Side chains at the interface of a minibinder and UPF0102 protein A2563_05175

Target, UPF0102 protein A2563_05175 from the Patescibacteria group: MTRQNKNLGDWGEAQACSFLERHGFKIIERNYHTTMGEIDVIATKGDDYYFVEVKTRKNSEFANDGSITYFKKRRMQKAVRAYCYARDVGNKSLILAGLIVEVKKIEGKLGFRFCVMS

Starting binder, 84 residues: NEEERRKEVKERVKKVLKELDEKIEEEERKGDSDDPDVIKLLRRAKSLLRGILEGEDIPVKVKVELTQYGDQYALWIYEEEDLD

Here is the predicted structure of the unmutated complex.
């Protein structure tokens, strides 16, 4: 990864956390590392735990929302189990979610696409 | 004009809430224990959408969509803001 791509990702993740907080989520942890992978954002709303994959996009509608759901779900579930064991999280609802932060430079807009899936 | 757009978002959210209620009733009538997670997701989607309605400000540029993916559901919340 280039230094510029890392900086965009870090900025996008901050925007994602701001979006989540505006919608009543409490951010618990960011960039949690396990041997099974990394969890970008861990947040709660009420008694529910949300494990959020964050992607930041520029100048494009090519982000396939399904790509968050299809190939990452199994790996994410393993990382979530590791997190819950390490943090003694039991008897809580564990929800997988995706959040795409889209920079629309031509329009001067910042877009958010948040998805919660079964 | 912003007030009118807030009313449009509010009406859209209420429509999706009604769709969620209908989907929950449909899933409950099936009596299929294979999908207890589906009903749970639908109820969580309701809770998220009620939070938007009960918030201090209803954003003027929020779109909400419930999609069905075979026997799975996804709640999408779209929002835009200015970059400044």

The binder's second strand pairs with the target strand running through Leu110, Phe112, Phe114 and Val116, close to target Phe19, Arg22 and His23. Its second helix faces target Lys45, Asp48 and Ile95.

Binding has not been measured, so all structures and outcomes here are computed predictions. Each variant is made from, and compared with, the best binder so far, called the template.

Q: What does Glu79Tyr, in the second strand, do?

A: The variant is predicted to bind more tightly and becomes the template. Glutamate makes a salt bridge to target Arg22 and a hydrogen bond to target His23. Tyrosine gives these up and lies against target Phe19 and His23, suggesting that a ring suits this aromatic patch. Binder Asp57 takes over the salt bridge.

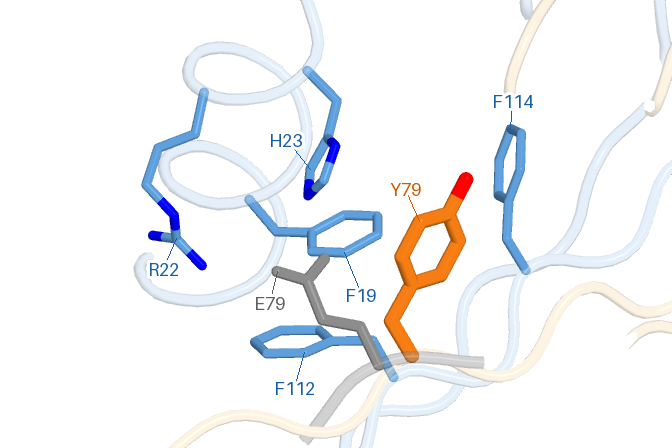
Glu79Tyr near target Phe19, Arg22 and His23, with the old side chain gray, the new one orange and target residues blue. Each close-up shows one of several predicted models, with close polar atoms joined by dashes; the text follows the consensus of the predictions, so the two can differ.

Q: How does Leu48Asp, in the second helix, fare?

A: It is predicted to bind more weakly. Leucine touches target Phe25, Lys45 and Phe114, whereas aspartate only forms a salt bridge with the lysine. That pairing probably does not repay the cost of placing a charge beside nonpolar rings.

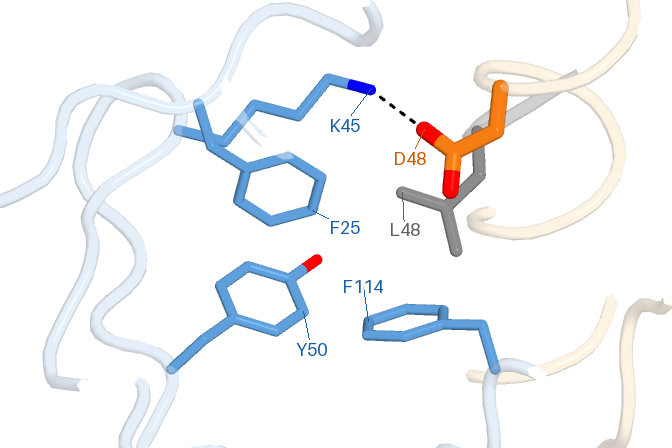
Leu48Asp near target Phe25, Lys45 and Phe114.

Q: What follows from Trp76Glu in the second strand?

A: Tighter binding is predicted, and the edit is kept. Tryptophan spreads over target Asn64, Ile100, Arg113 and Cys115. Glutamate meets only the arginine but forms a salt bridge with it, so matching charge appears to matter more here than bulk.

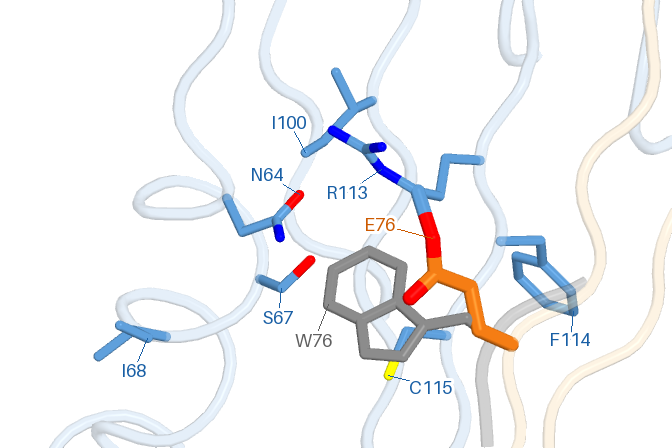
Trp76Glu near target Asn64, Ile100, Arg113 and Cys115.

Q: What about Arg44Lys + Ala45Gln + Gly51Glu, along the second helix?

A: This variant is predicted to bind more tightly, and all three edits carry forward. Lys44 preserves the arginine's salt bridge to target Asp48. Two previously unengaged positions join in: Gln45 hydrogen-bonds to the backbone of target Val116, and Glu51 pairs with target Lys45. The gain cannot be assigned to one edit.

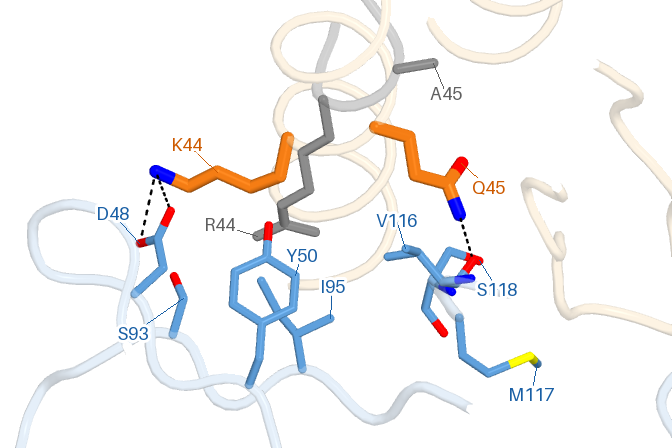
Arg44Lys + Ala45Gln near target Asp48, Ile95 and Val116.

Q: What happens with Gln45Met + Gln72Thr, in the second helix and a loop?

A: Predicted binding tightens, giving a new template. Met45 replaces the hydrogen bond to target Val116 with nonpolar contact, while Thr72 trades glutamine's contact with target Met117 for a hydrogen bond to target Lys73. Binder Asp57 also gains a hydrogen bond to target His23. Any of these may contribute.

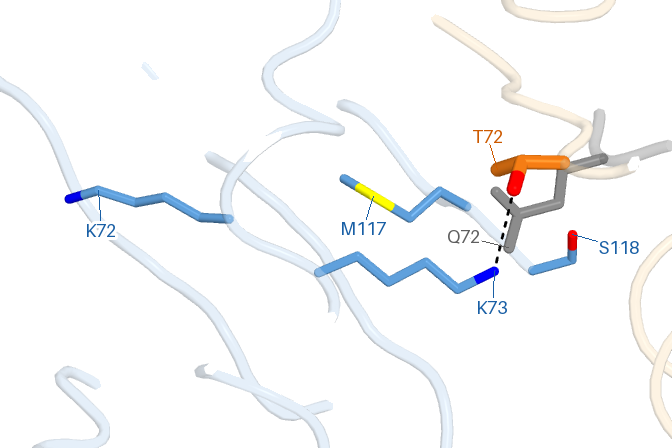
Gln72Thr near target Lys73 and Met117.

Q: How does Lys44Gln + Ile77Val + Tyr79Phe compare?

A: It is predicted to bind far more weakly. The salt bridge to target Asp48 becomes a hydrogen bond, and binder Asp57 loses its bond to target His23. Val77 and Phe79 keep their strand contacts. The missing charge, methyl group and hydroxyl may each cost something.

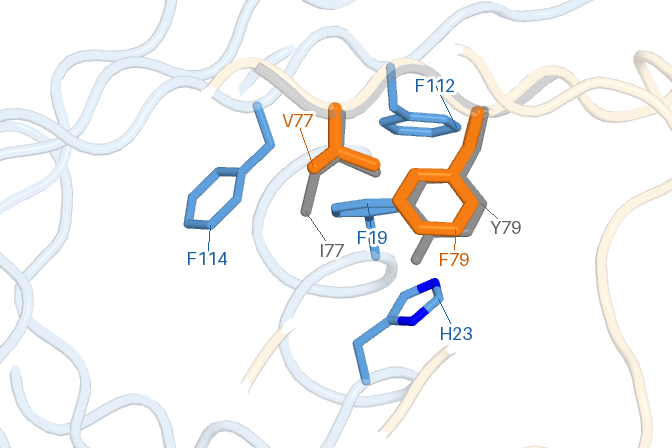
Ile77Val + Tyr79Phe near target Phe19, His23, Phe112 and Phe114.

Q: What does Lys61Glu, in the first strand, do?

A: Predicted binding is about the same, and the template stays. Neither side chain makes lasting contact with the target, which probably explains why the charge can be reversed.

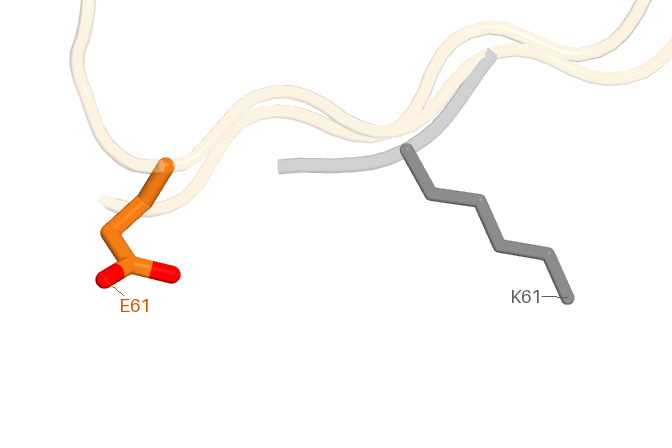
Lys61Glu, with the old binder laid onto the new pose and no target residue near enough to draw.

Q: What comes of Leu41Tyr + Leu48Ile + Leu75Phe?

A: Much weaker binding is predicted. Tyr41 gains a hydrogen bond to the backbone of target Val116 but leaves target Ile95. Ile48 loses target Lys45 and only grazes target Tyr50, while Phe75 keeps its backbone pairing. Leucine's shape may fit better at one or more of these positions.

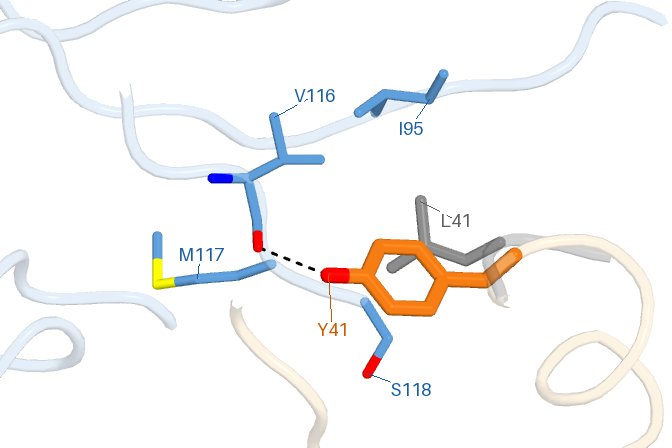
Leu41Tyr near target Ile95, Val116, Met117 and Ser118.

Q: How does Glu28Lys + Glu54Ala + Tyr79Asp fare?

A: The variant is predicted to bind more weakly. Helix positions 28 and 54 do not engage the target before or after. Asp79 keeps its backbone bond but loses the ring's contacts with target Phe19 and His23, making it the likeliest cause.

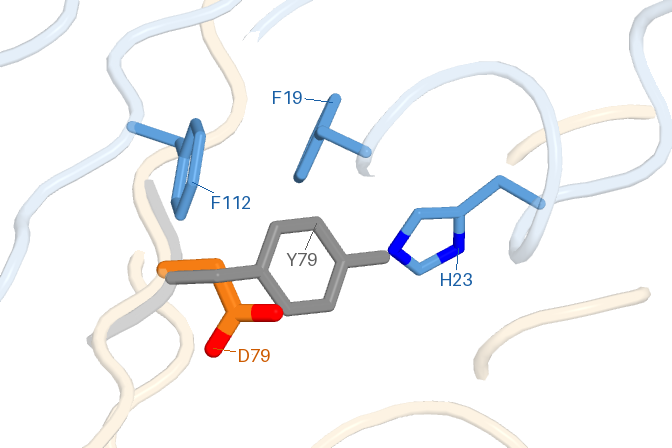
Tyr79Asp near target Phe19, His23 and Phe112.

Q: What about Glu76Asp + Tyr79Phe, both in the second strand?

A: Predicted binding weakens. Asp76 still pairs with target Arg113, and Phe79 still lies against target Phe19 and His23, but binder Asp57 loses its bond to that histidine. This variant cannot separate the shorter acid from the missing hydroxyl.

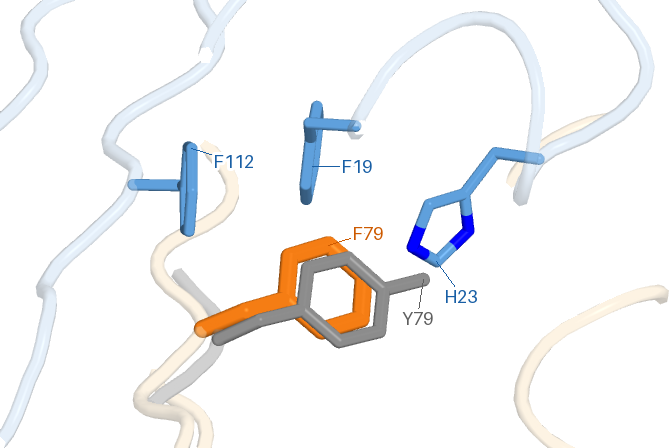
Tyr79Phe near target Phe19, His23 and Phe112.

Q: What does Tyr73Pro, early in the second strand, do?

A: It leaves predicted binding essentially unchanged and is not kept. Tyrosine's backbone hydrogen-bonds to target Ser118, whereas proline, which has no amide hydrogen, only brushes the target's last residues. This end of the pairing seems to contribute little.

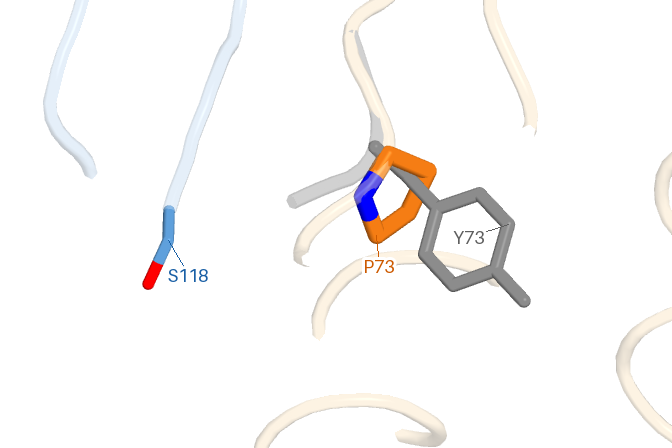
Tyr73Pro near target Ser118.

Q: What happens with Tyr78Glu, midway along that strand?

A: The binder is predicted to bind more weakly. Tyrosine hydrogen-bonds to target Lys104 and covers target Gly111, Phe112 and Arg113. Glutamate offers only a salt bridge to the arginine, and the bond from binder Asp57 to target His23 disappears. Another acid may be unwelcome near target Glu102 and binder Glu76.

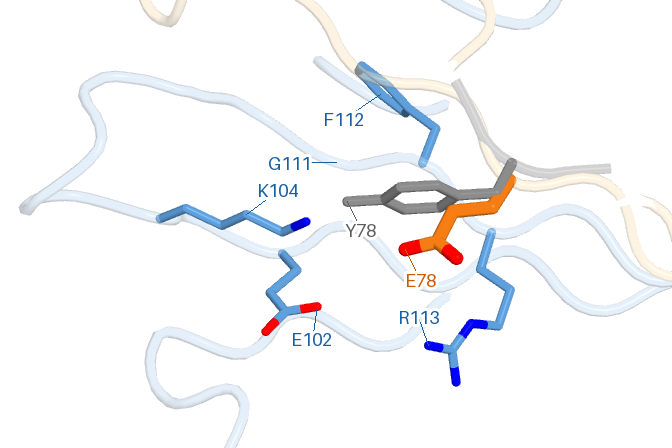
Tyr78Glu near target Glu102, Lys104 and Arg113.

Q: What does Tyr79Phe do alone?

A: Weaker binding is predicted. The ring still meets target Phe19 and His23, yet binder Asp57 loses its bond to the histidine. The tyrosine hydroxyl may help organize this polar corner, although that bond also vanishes after edits elsewhere.

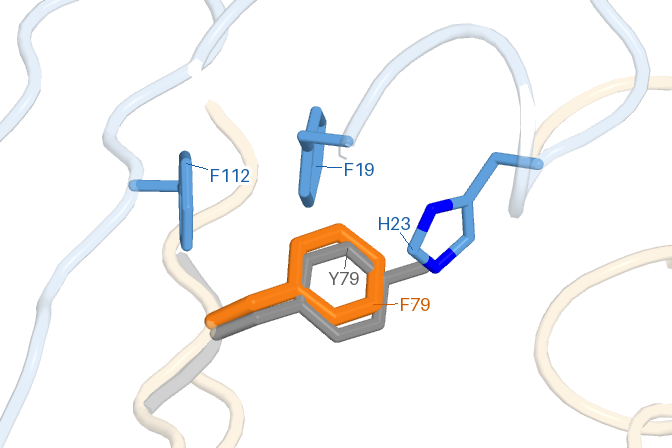
Tyr79Phe beside target Phe19, His23 and Phe112.

Q: How does Tyr78Asn compare with the template?

A: It is predicted to bind about as tightly, and the template stays. Of tyrosine's partners, asparagine retains only target Arg113. The ring thus seems dispensable, which suggests that glutamate's problem at this position is its charge.

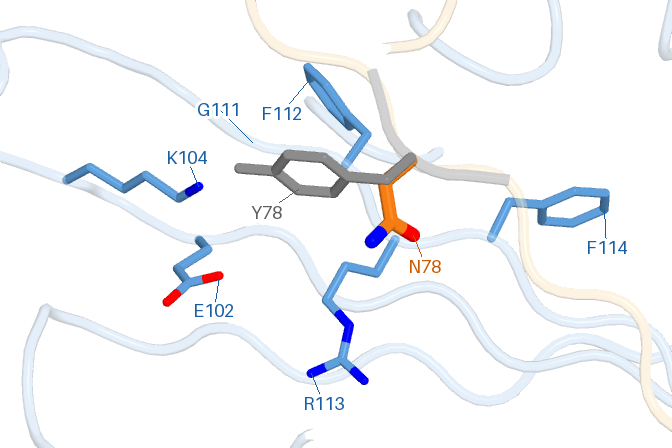
Tyr78Asn near target Glu102, Lys104 and Arg113.

Q: What follows from Glu51Asp + Asp57Leu + Glu76Ala?

A: This variant is predicted to bind far more weakly. Asp51 still pairs with target Lys45, but Leu57, in a loop, cannot hydrogen-bond to target His23 as aspartate does, and Ala76 forfeits the salt bridge to target Arg113. Both polar losses are plausible causes.

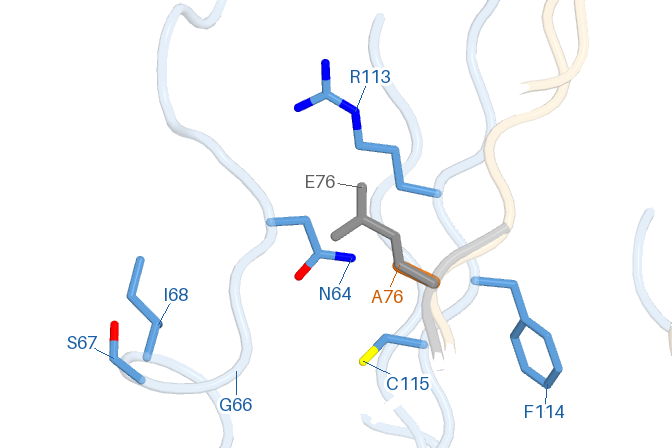
Glu76Ala near target Arg113, Phe114 and Cys115.

Q: What about Glu51Ala, in the second helix?

A: It is predicted to bind more weakly. Alanine loses the salt bridge to target Lys45, and binder Leu48 and Asp57 let go of target Lys45 and His23, respectively. This single edit suggests that the acid helps anchor the helix.

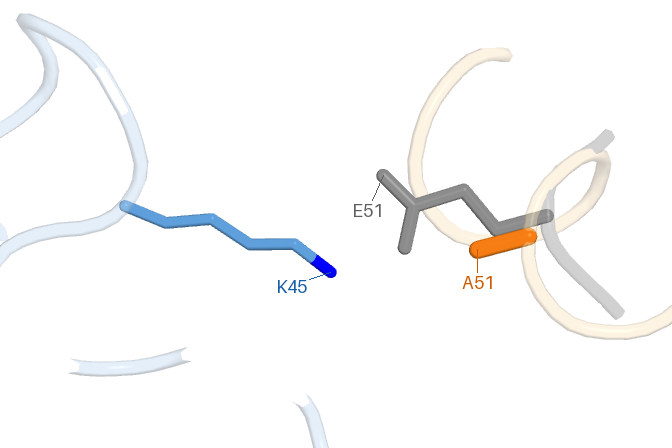
Glu51Ala near target Lys45.

Q: How does Leu75Asn + Ile77Val + Leu83Phe fare?

A: Predicted binding is much weaker. Both strand positions keep their backbone bonds, to target Val116 and Phe114, and Phe83 rests on target Gly108, Lys109 and Leu110 just as leucine does. The contacts do not explain the drop.

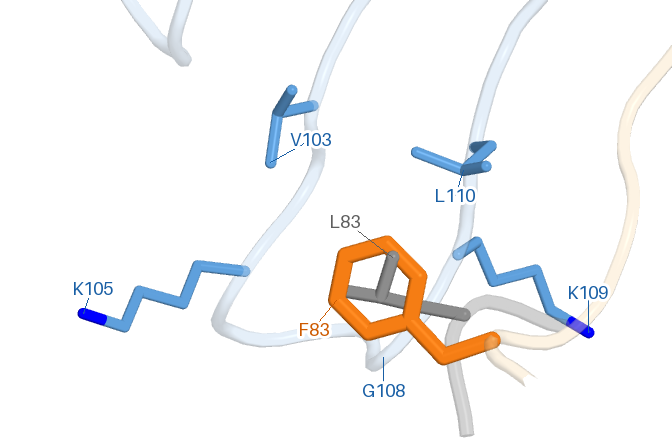
Leu83Phe near target Gly108, Lys109 and Leu110.

Q: What happens with Lys63Leu + Ala74Met, one in each strand?

A: No clear change in binding is predicted, so neither edit is kept. Position 63 loses a hydrogen bond to the backbone of target Gly66, while position 74 shifts from target Ile68 to target Cys115 and Met117. The effects may be small or may cancel.

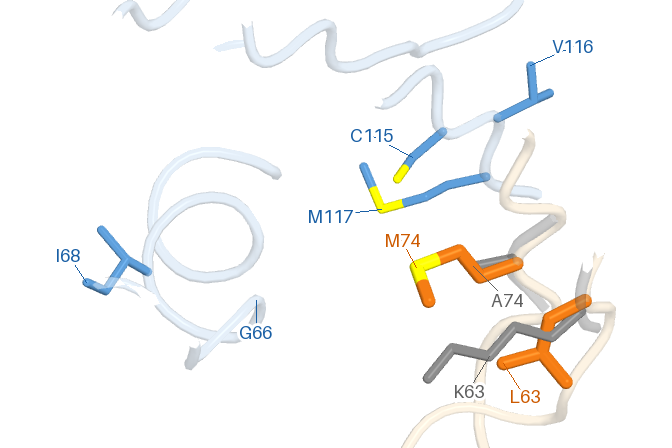
Lys63Leu + Ala74Met near target Gly66, Ile68, Cys115 and Met117.

Q: What comes of Met45Gln + Glu51Asp + Tyr79Leu?

A: The variant is predicted to bind far more weakly. Gln45 scarcely reaches methionine's partner, target Val116, and Leu79 keeps target Phe19 but loses target His23, as does binder Asp57. Asp51 retains its salt bridge. Poorer packing at two sites is a reasonable explanation, though the shorter acid may also matter.

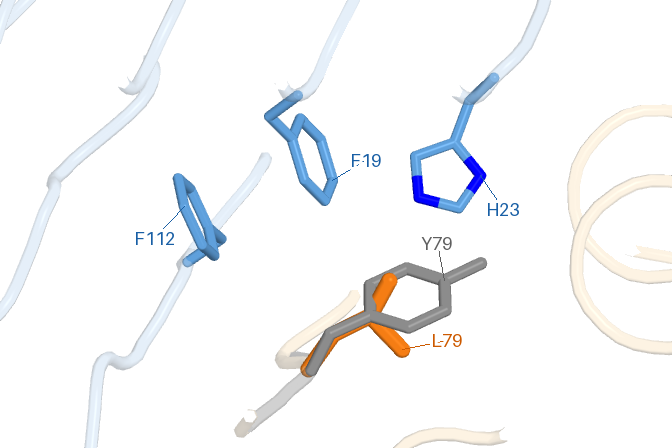
Tyr79Leu near target Phe19, His23 and Phe112.

The best design carries Arg44Lys + Ala45Met + Gly51Glu + Gln72Thr + Trp76Glu + Glu79Tyr. It is predicted to bind far more tightly than the starting binder, with a confidently modelled interface.

Final sequence: NEEERRKEVKERVKKVLKELDEKIEEEERKGDSDDPDVIKLLRKMKSLLREILEGEDIPVKVKVELTQYGDTYALEIYYEEDLD

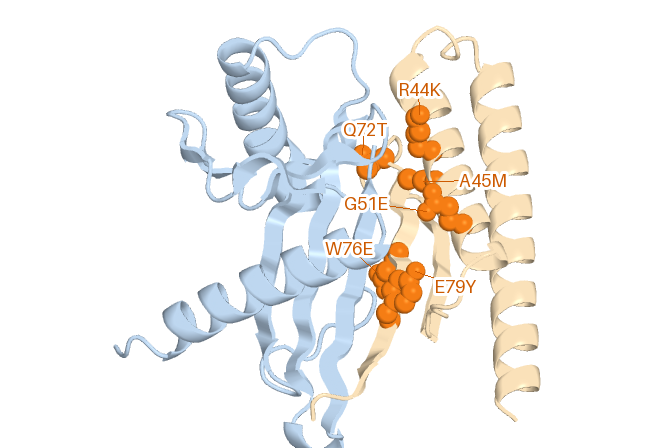
The final complex, with the target pale blue, the binder pale orange and side chains that differ from the start as orange spheres.

The predictions favor a binder strand paired along target Leu110 to Val116, with tyrosine at binder position 79 against target Phe19 and His23, and glutamate at 76 facing target Arg113. In the helix, they favor glutamate at 51 for target Lys45 and leucine over aspartate at 48. Binder Leu41 and Met45 supply nonpolar contact, Lys44 a positive charge and Thr72 a hydrogen bond, though their support comes only from combined edits. Binder acids 80 to 82 pair with target Lys104, Arg22 and Lys109 but are untested.

The predictions argue against an acid at binder position 48 or 78, against removing the acid at 51, and against replacing Tyr79, even with phenylalanine. A salt bridge appears to help on this target only where its surroundings also suit a charge.